Researcher: The target is a zinc finger CGNR domain-containing protein from Actinomycetes.

Target sequence: MSGNTSEQNVPADSGYPEPGGRAPAPAPLRLLQVFANTADREAGQDALDNPDSLTAWLASYGLVGAGTQATDGDLALAIELREGLRSLFLTHHDGGHLHGTPAPDTVVGLQRLDRALEQLPVRVVVPGGESRVEPVPQPPVREALARIGAVLVHADPAQLQRLKACRRDVCRWVFFDTSRNRGGTWCAMEICGARTKMQAYRKRKV

Starting nanobody: QVQLVESGGGLVQVGGSLRLSCVVSGSVLFLLEMGWYRQAPGKRREMVADILPADNTKYAGSVKGRFTISRDNAKKTSYLQMNNVKPEDTGVYYCRLESESEYWGQGTQVTVSS

Structure prediction before any mutation:
Amino acid sequence: MSGNTSEQNVPADSGYPEPGGRAPAPAPLRLLQVFANTADREAGQDALDNPDSLTAWLASYGLVGAGTQATDGDLALAIELREGLRSLFLTHHDGGHLHGTPAPDTVVGLQRLDRALEQLPVRVVVPGGESRVEPVPQPPVREALARIGAVLVHADPAQLQRLKACRRDVCRWVFFDTSRNRGGTWCAMEICGARTKMQAYRKRKV
Amino acid sequence: QVQLVESGGGLVQVGGSLRLSCVVSGSVLFLLEMGWYRQAPGKRREMVADILPADNTKYAGSVKGRFTISRDNAKKTSYLQMNNVKPEDTGVYYCRLESESEYWGQGTQVTVSS
Repeated sequence: MSGNTSEQNVPADSGYPEPGGRAPAPAPLRLLQVFANTADREAGQDALDNPDSLTAWLASYGLVGAGTQATDGDLALAIELREGLRSLFLTHHDGGHLHGTPAPDTVVGLQRLDRALEQLPVRVVVPGGESRVEPVPQPPVREALARIGAVLVHADPAQLQRLKACRRDVCRWVFFDTSRNRGGTWCAMEICGARTKMQAYRKRKV
Repeated sequence: QVQLVESGGGLVQVGGSLRLSCVVSGSVLFLLEMGWYRQAPGKRREMVADILPADNTKYAGSVKGRFTISRDNAKKTSYLQMNNVKPEDTGVYYCRLESESEYWGQGTQVTVSS
């Protein structure tokens, strides 16, 4: 019986809630999405606010073992990686690099990402004859962060382009844009889109 | 090579209990969503239960209160405890792992008999 083709067995609901009823990003991109969203800028909350909270978060995703300890340097690197990724996802709105020279803020953000990734190297290995990407050996927290970065390599490039940071600067929540033309700009249209339109209206009336 | 290996399926009487286990064998990069899905003959595969990091759970309405999902990250294992089973619970049960890829088990048959 061969009724288990991927098309016929794709789950309809992952169960992971996103604001505004948006579907979560598919694997493996969802790891990048949840990592980036450890900071809720509008609420002023950050799940990565000390080394212990970093390791608790990583352990809950199976990225480190229970009892793993992180340094202040590990935390700083995790934050640099997260905010570099957020900058990358902001570039995805206008088709990434397709439409001209990036703004200076974009260049700075992508350089931030590159510097973080330089400290999180990965390598190709062929265990049992199957190639894959693994972290270069490092302390466990750095290896975990390298696994997060490695998702950029594992993900389908077309799907990666749909992972975006909200255009509203006080928000920057990372969402997965399922729209047909990749035209989504806000994490939840009822919230961020409405707030942005009201802000523009108020500026015209000043 | 990553494999999801289900165990614990089989024949169970109406009103009885069964516990399914799913072990991830091989190296995965992380453990995000782990879940159980089922498929009855002629029907689409449907979600039964999902568990996210930090033990956030979601259940299909038809099993809520009767089934319990749990996970053990150290053992790379998810469990589905099925209590007070009904004939409509009959089907092939598949475990799912969301990681660098979406991984699925081969499925295990659960048959509820009177």

Modeller: All structures and binding effects here are computed predictions, not experimental findings.

Researcher: Would E98L help or hurt the interaction with the target?

Modeller: Neither, really, by prediction, so the starting design remains the parent. In CDR3, Glu98 touches target Ala27 and forms a salt bridge with target Arg30. Leucine keeps only the Ala27 contact. The pose shifts, and binder Glu33 also loses its bridge to Arg30, though a new hydrogen bond from binder Ser27 to target Arg132 may compensate.

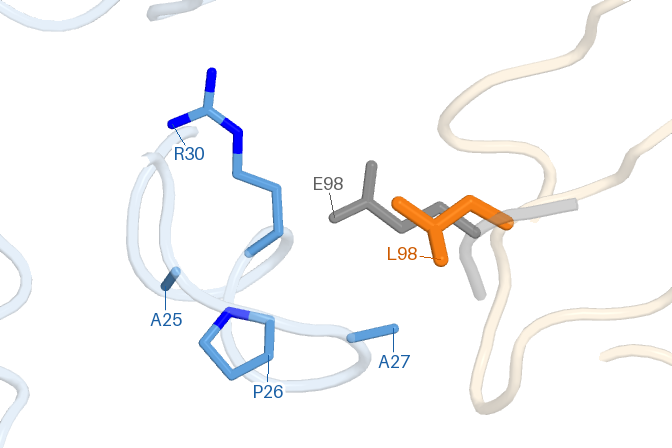
E98L beside target Ala27 and Arg30, with the old side chain gray, the new one orange and target residues blue. Only one of the repeated predictions is pictured each time, with dashes for its possible hydrogen bonds; some don't hold up in repeat predictions, and the text doesn't count them.

Researcher: Can D50S be regarded as beneficial?

Modeller: No, it is predicted to be very detrimental. Asp50 in CDR2 only grazes target Asp13, yet the serine candidate cannot be placed reliably. That faint contact does not explain the loss.

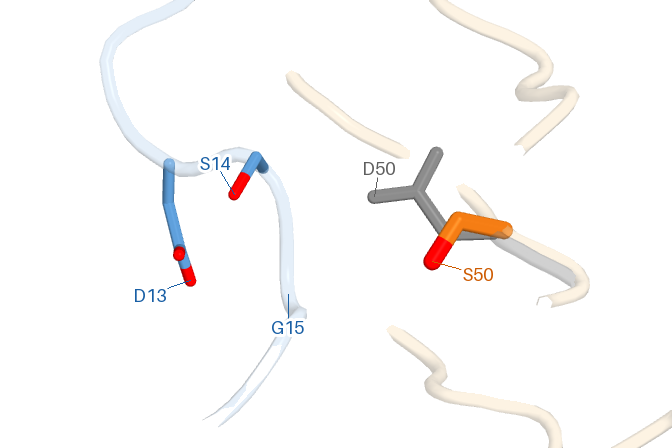
D50S overlaid on the parent's pose, near target Asp13, Ser14 and Gly15.

Researcher: What happens to binding with L32I/P53L?

Modeller: Predicted binding decreases sharply, with no dependable pose. In the parent, Leu32 in CDR1 rests against target Leu31 and Tyr61, and Pro53 in CDR2 against target Ser60 and Tyr61. Either swap could upset that shared patch.

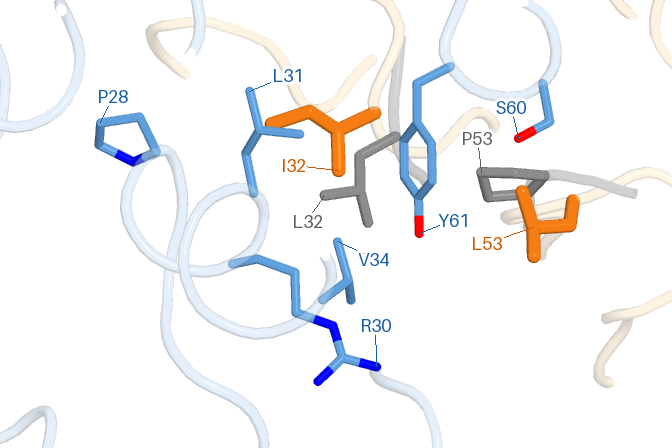
L32I/P53L with target Leu31, Ser60 and Tyr61.

Researcher: True or false: L32A/S99K would outperform the parent.

Modeller: False, it is expected to underperform badly, and its placement is uncertain. Alanine shortens the hydrophobic side chain reaching target Leu31 and Tyr61, while lysine adds length and charge where CDR3's Ser99 skims target Ala27 and Pro28. Their effects cannot be separated.

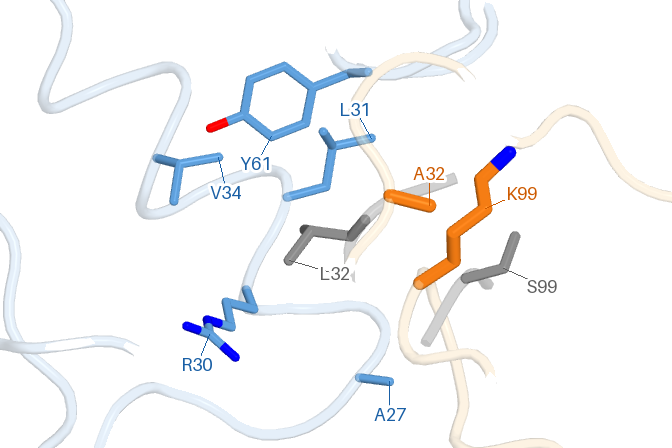
L32A/S99K overlaid on the parent's pose, near target Ala27, Leu31 and Tyr61.

Researcher: Does L29R/R96L make the nanobody bind better?

Modeller: No, modelled binding stays about the same, and the parent is kept. Leu29 in CDR1 lies against target Arg147 and His154. Arginine forms a salt bridge with target Glu134 but sits near target Arg132 and Arg147, so attraction and repulsion may cancel. Binder position 96 has no lasting contact either way, and the shifted pose loses the salt bridges to target Arg30.

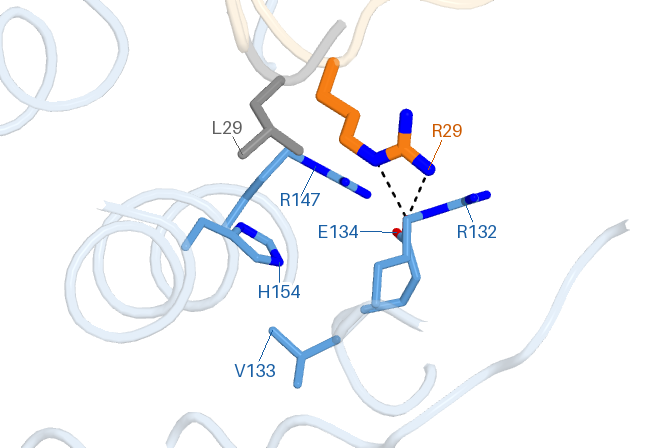
L29R among target Arg132, Glu134 and Arg147.

Researcher: Does S27W/S99W favour or disfavour binding?

Modeller: It strongly disfavours predicted binding. Ser27 in CDR1 brushes target Arg132, and binder Ser99 brushes target Ala27 and Pro28. Tryptophan may be too bulky at either site, but no trustworthy pose shows which.

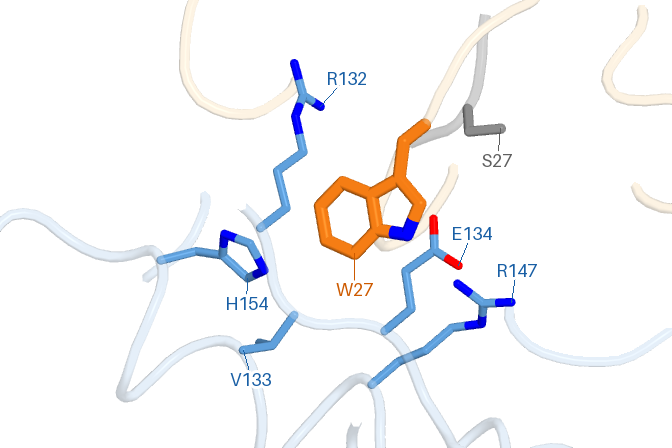
S27W near target Arg132 and Glu134.

Researcher: Would L52V/E98P help or hurt?

Modeller: Hurt, and greatly, in a prediction that leaves the pose unresolved. Valine shortens the CDR2 side chain resting on target Tyr16. Proline removes the charge paired with target Arg30 and restricts the CDR3 backbone. Since E98L is tolerated, charge loss alone seems an unlikely cause.

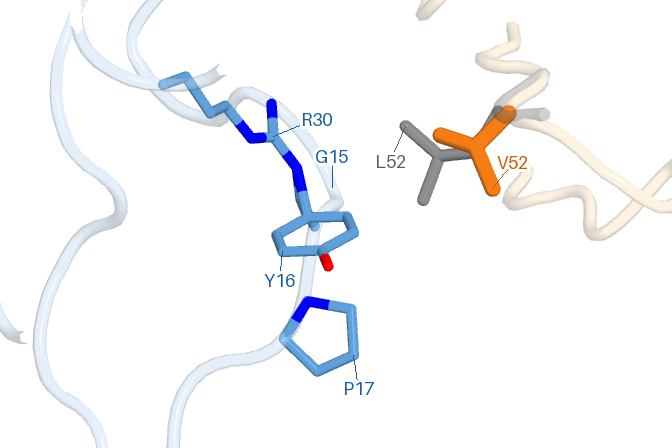
L52V overlaid on the parent's pose, near target Gly15, Tyr16 and Pro17.

Researcher: Is S99V beneficial for engaging the target?

Modeller: No, it is computed to be highly detrimental, and no clear binding mode emerges. Binder Ser99 hardly reaches target Ala27 and Pro28, so contacts offer little explanation. Serine may instead support the shape of CDR3.

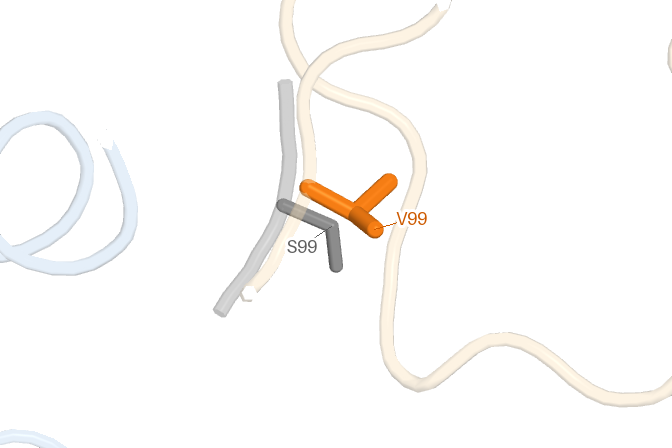
S99V, with no target residue close enough to draw.

Researcher: If S27G/P53Y goes in, what happens to binding?

Modeller: Predicted binding decreases, and the pose becomes doubtful. Glycine removes a side chain just touching target Arg132, while tyrosine puts a large ring where proline meets target Ser60 and Tyr61. Crowding is plausible, but neither swap is isolated.

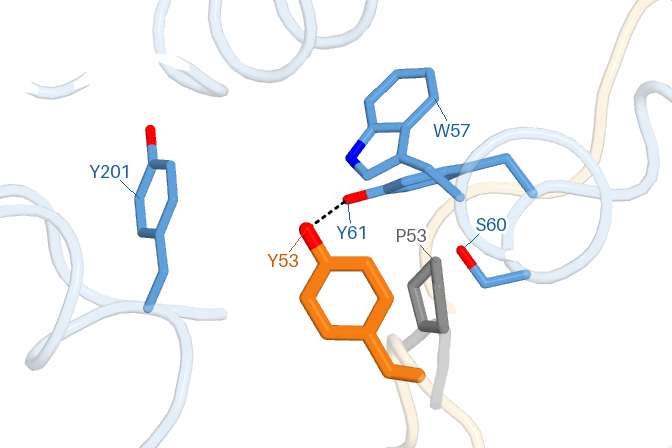
P53Y near target Trp57, Ser60 and Tyr61.

Researcher: True or false: L31Y/E98F would beat the parent.

Modeller: False, it is predicted to fall far short, without a settled pose. Binder Leu31 in CDR1 touches target Gly62 and makes a backbone-to-backbone hydrogen bond with target Tyr61, while binder Glu98 meets target Ala27 and Arg30. An aromatic ring may fit poorly at either site.

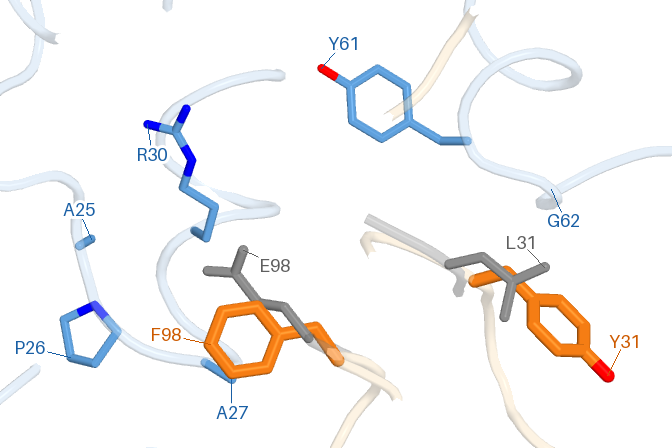
L31Y/E98F with target Ala27, Arg30, Tyr61 and Gly62.

Researcher: Does L31I/L32I improve binding?

Modeller: Yes, predicted binding goes up, and this candidate becomes the parent. Ile31 keeps the backbone bond to target Tyr61, and Ile32 adds target Arg30 to its contacts with target Leu31 and Tyr61. As the pose shifts, binder Glu33 hydrogen-bonds to the backbone of target Tyr16 and binder Tyr37 reaches target Ser14, though binder Leu29 and Phe30 lose some packing. Branching nearer the backbone may reseat CDR1, but neither swap can take sole credit.

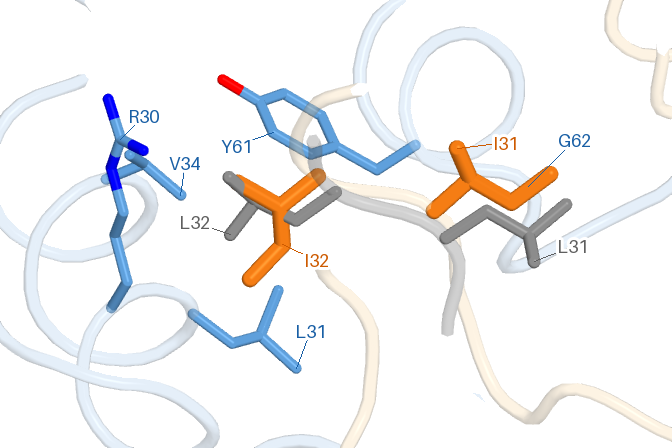
L31I/L32I beside target Arg30, Leu31 and Tyr61.

Researcher: Comment on whether N56M/E100F favours or disfavours binding.

Modeller: It heavily disfavours modelled binding. Met56 in CDR2 keeps asparagine's contact with target Tyr16, and Phe100 in CDR3 settles against target Pro28 and His154, where glutamate makes little contact. However, the pose moves and binder Glu33 loses its bonds to target Tyr16 and Arg30, which may outweigh the added packing.

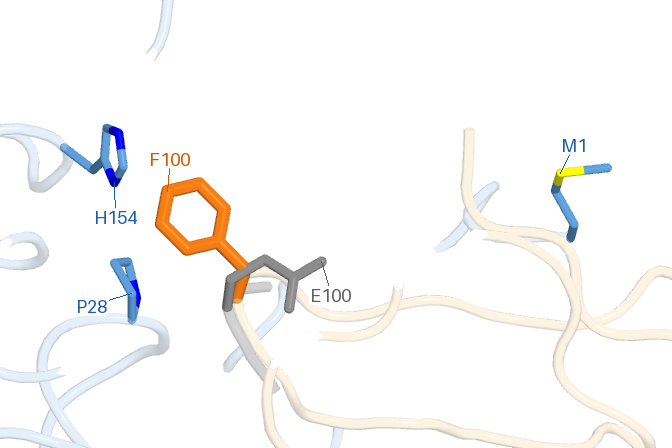
E100F near target Pro28 and His154.

Researcher: Would S99R help or hurt?

Modeller: Hurt, severely, with no credible pose predicted. A long, positive side chain replaces a serine that scarcely meets target Ala27 and Pro28. As with valine, the trouble may lie in the loop's shape.

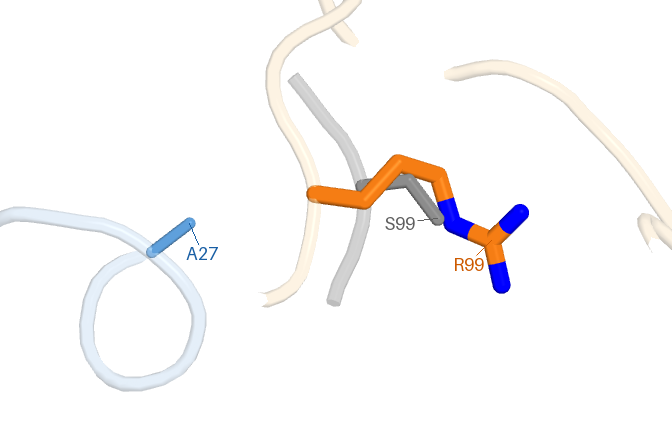
S99R overlaid on the parent's pose, near target Ala27.

Researcher: Can R96K be considered beneficial?

Modeller: No, it is predicted to be very detrimental. Arg96 in CDR3 sits close to the like-charged target Arg30, whereas lysine just grazes target Ser14. The pose shifts, separating binder Leu29 from target Arg147 and binder Glu33 from target Gly15 and Tyr16. Charge is unchanged, so arginine's shape or hydrogen bonding may matter.

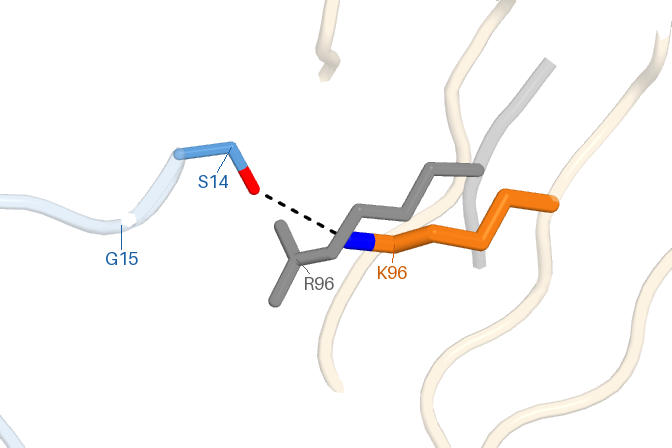
R96K near target Ser14 and Gly15.

Researcher: What does N56H/S101L do to binding?

Modeller: Computed binding decreases steeply. His56 trades asparagine's contact with target Tyr16 for target Pro11, and Leu101 in CDR3 gives up serine's hydrogen bonds to target Ser2. In the altered pose, binder Glu33 also loses target Gly15, Tyr16 and Arg30. Either swap could be responsible.

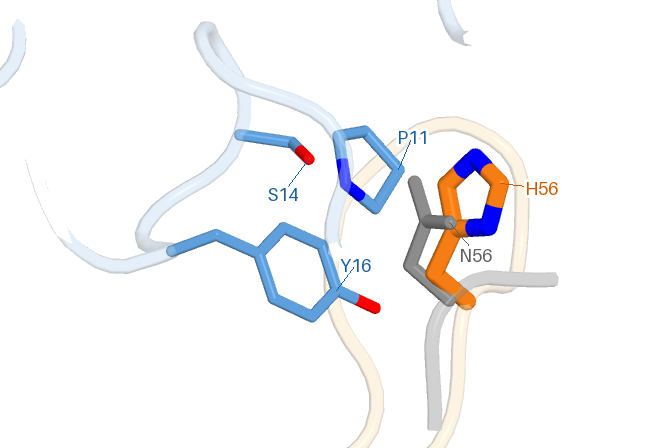
N56H with the parent overlaid on the new pose, near target Pro11, Ser14 and Tyr16.

Researcher: True or false: E98V/S99Q would outperform the parent.

Modeller: False, it is expected to do far worse, and it finds no convincing position. Valine cannot reproduce binder Glu98's salt bridge to target Arg30, and the hydrogen bond to target Ala27's backbone may go too. Replacing binder Ser99 is costly elsewhere, though, so glutamine could explain the drop.

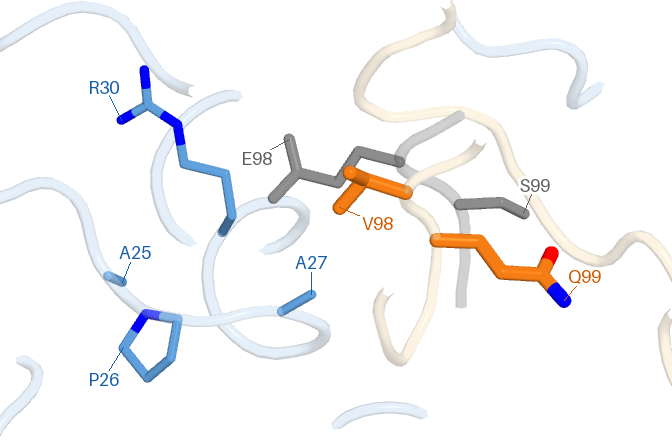
E98V/S99Q near target Ala27 and Arg30.

Researcher: Does P53G make the nanobody bind better?

Modeller: Yes, predicted binding goes up greatly, making this the parent. Glycine retains little of proline's contact with target Ser60 and Tyr61, and binder Ile32 leaves Tyr61. In exchange, binder Leu52 reaches target Val34 and binder Ala54 meets target Ser60. A small, flexible residue may let its CDR2 neighbours settle closer, consistent with the poorer candidates containing leucine or tyrosine here.

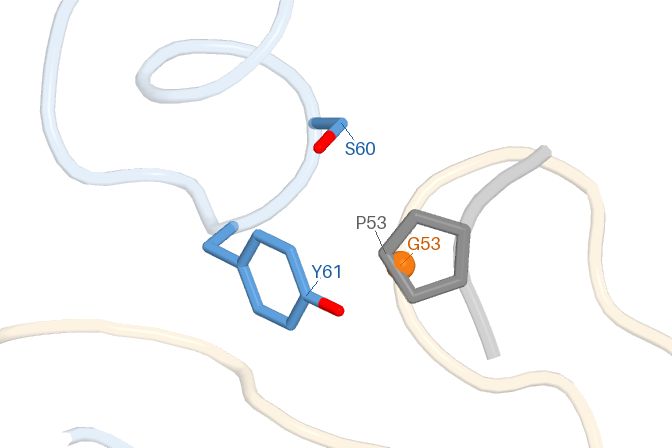
P53G beside target Ser60 and Tyr61.

Researcher: Does S99E favour or disfavour binding?

Modeller: It strongly disfavours predicted binding. Like serine, glutamate only skims target Ala27 and Pro28. Binder Arg45 gains contact with target Pro11 and binder Asp50 loses packing against target Gly15, but these small changes do not explain so large a drop.

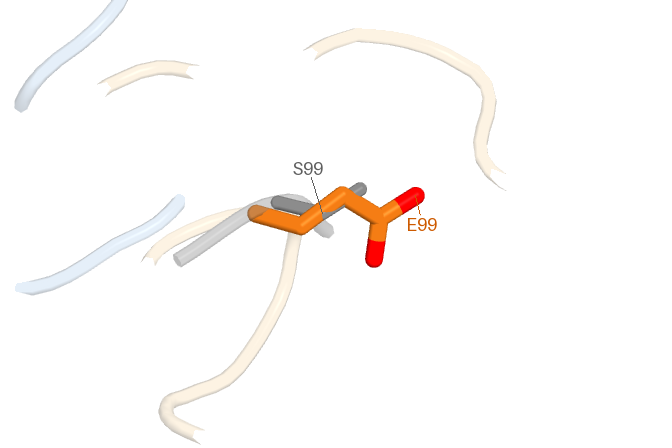
S99E, with no target residue near enough to show.

Researcher: Which design is best overall?

Modeller: The one carrying L31I/L32I/P53G, which is predicted to bind far better than the start, with a confidently modelled interface.

Final sequence: QVQLVESGGGLVQVGGSLRLSCVVSGSVLFIIEMGWYRQAPGKRREMVADILGADNTKYAGSVKGRFTISRDNAKKTSYLQMNNVKPEDTGVYYCRLESESEYWGQGTQVTVSS

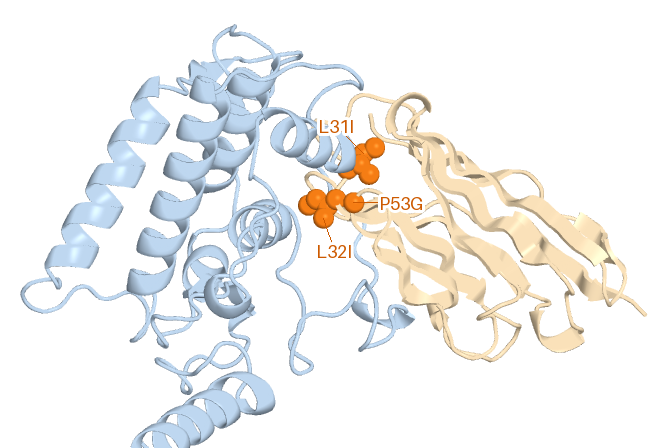
The final complex, with the target pale blue, the binder pale orange and the changes from L31I/L32I/P53G as orange spheres.

Researcher: What does this target want from a binder?

Modeller: The predictions favour a hydrophobic CDR1, with Leu29 against target Arg147, Phe30 and Ile32 on target Leu31, and Ile31 bonded through its backbone to target Tyr61. In CDR2 they favour glycine at 53, flanked by nonpolar Leu52 and Ala54, which cover target Tyr16, Val34, Ser60 and Tyr61.

Polar groups hold the target's exposed backbone. Binder Glu33, Tyr37, Asp50 and Lys58 bond to the target loop from Asp13 to Tyr16, and framework Arg71 and Asn73 to target Ser60. Acidic binder residues 33 and 98 pair with target Arg30, although some candidates lose those bridges and still tie with the start.

The predictions also favour keeping binder Asp50, Arg96 and especially Ser99, where every lone swap tried is costly despite little attractive contact beforehand. Avoid assuming that a lightly engaged position is free to change, and be wary of added bulk: every candidate introducing a large aromatic ring fares worse, though always with a second swap present.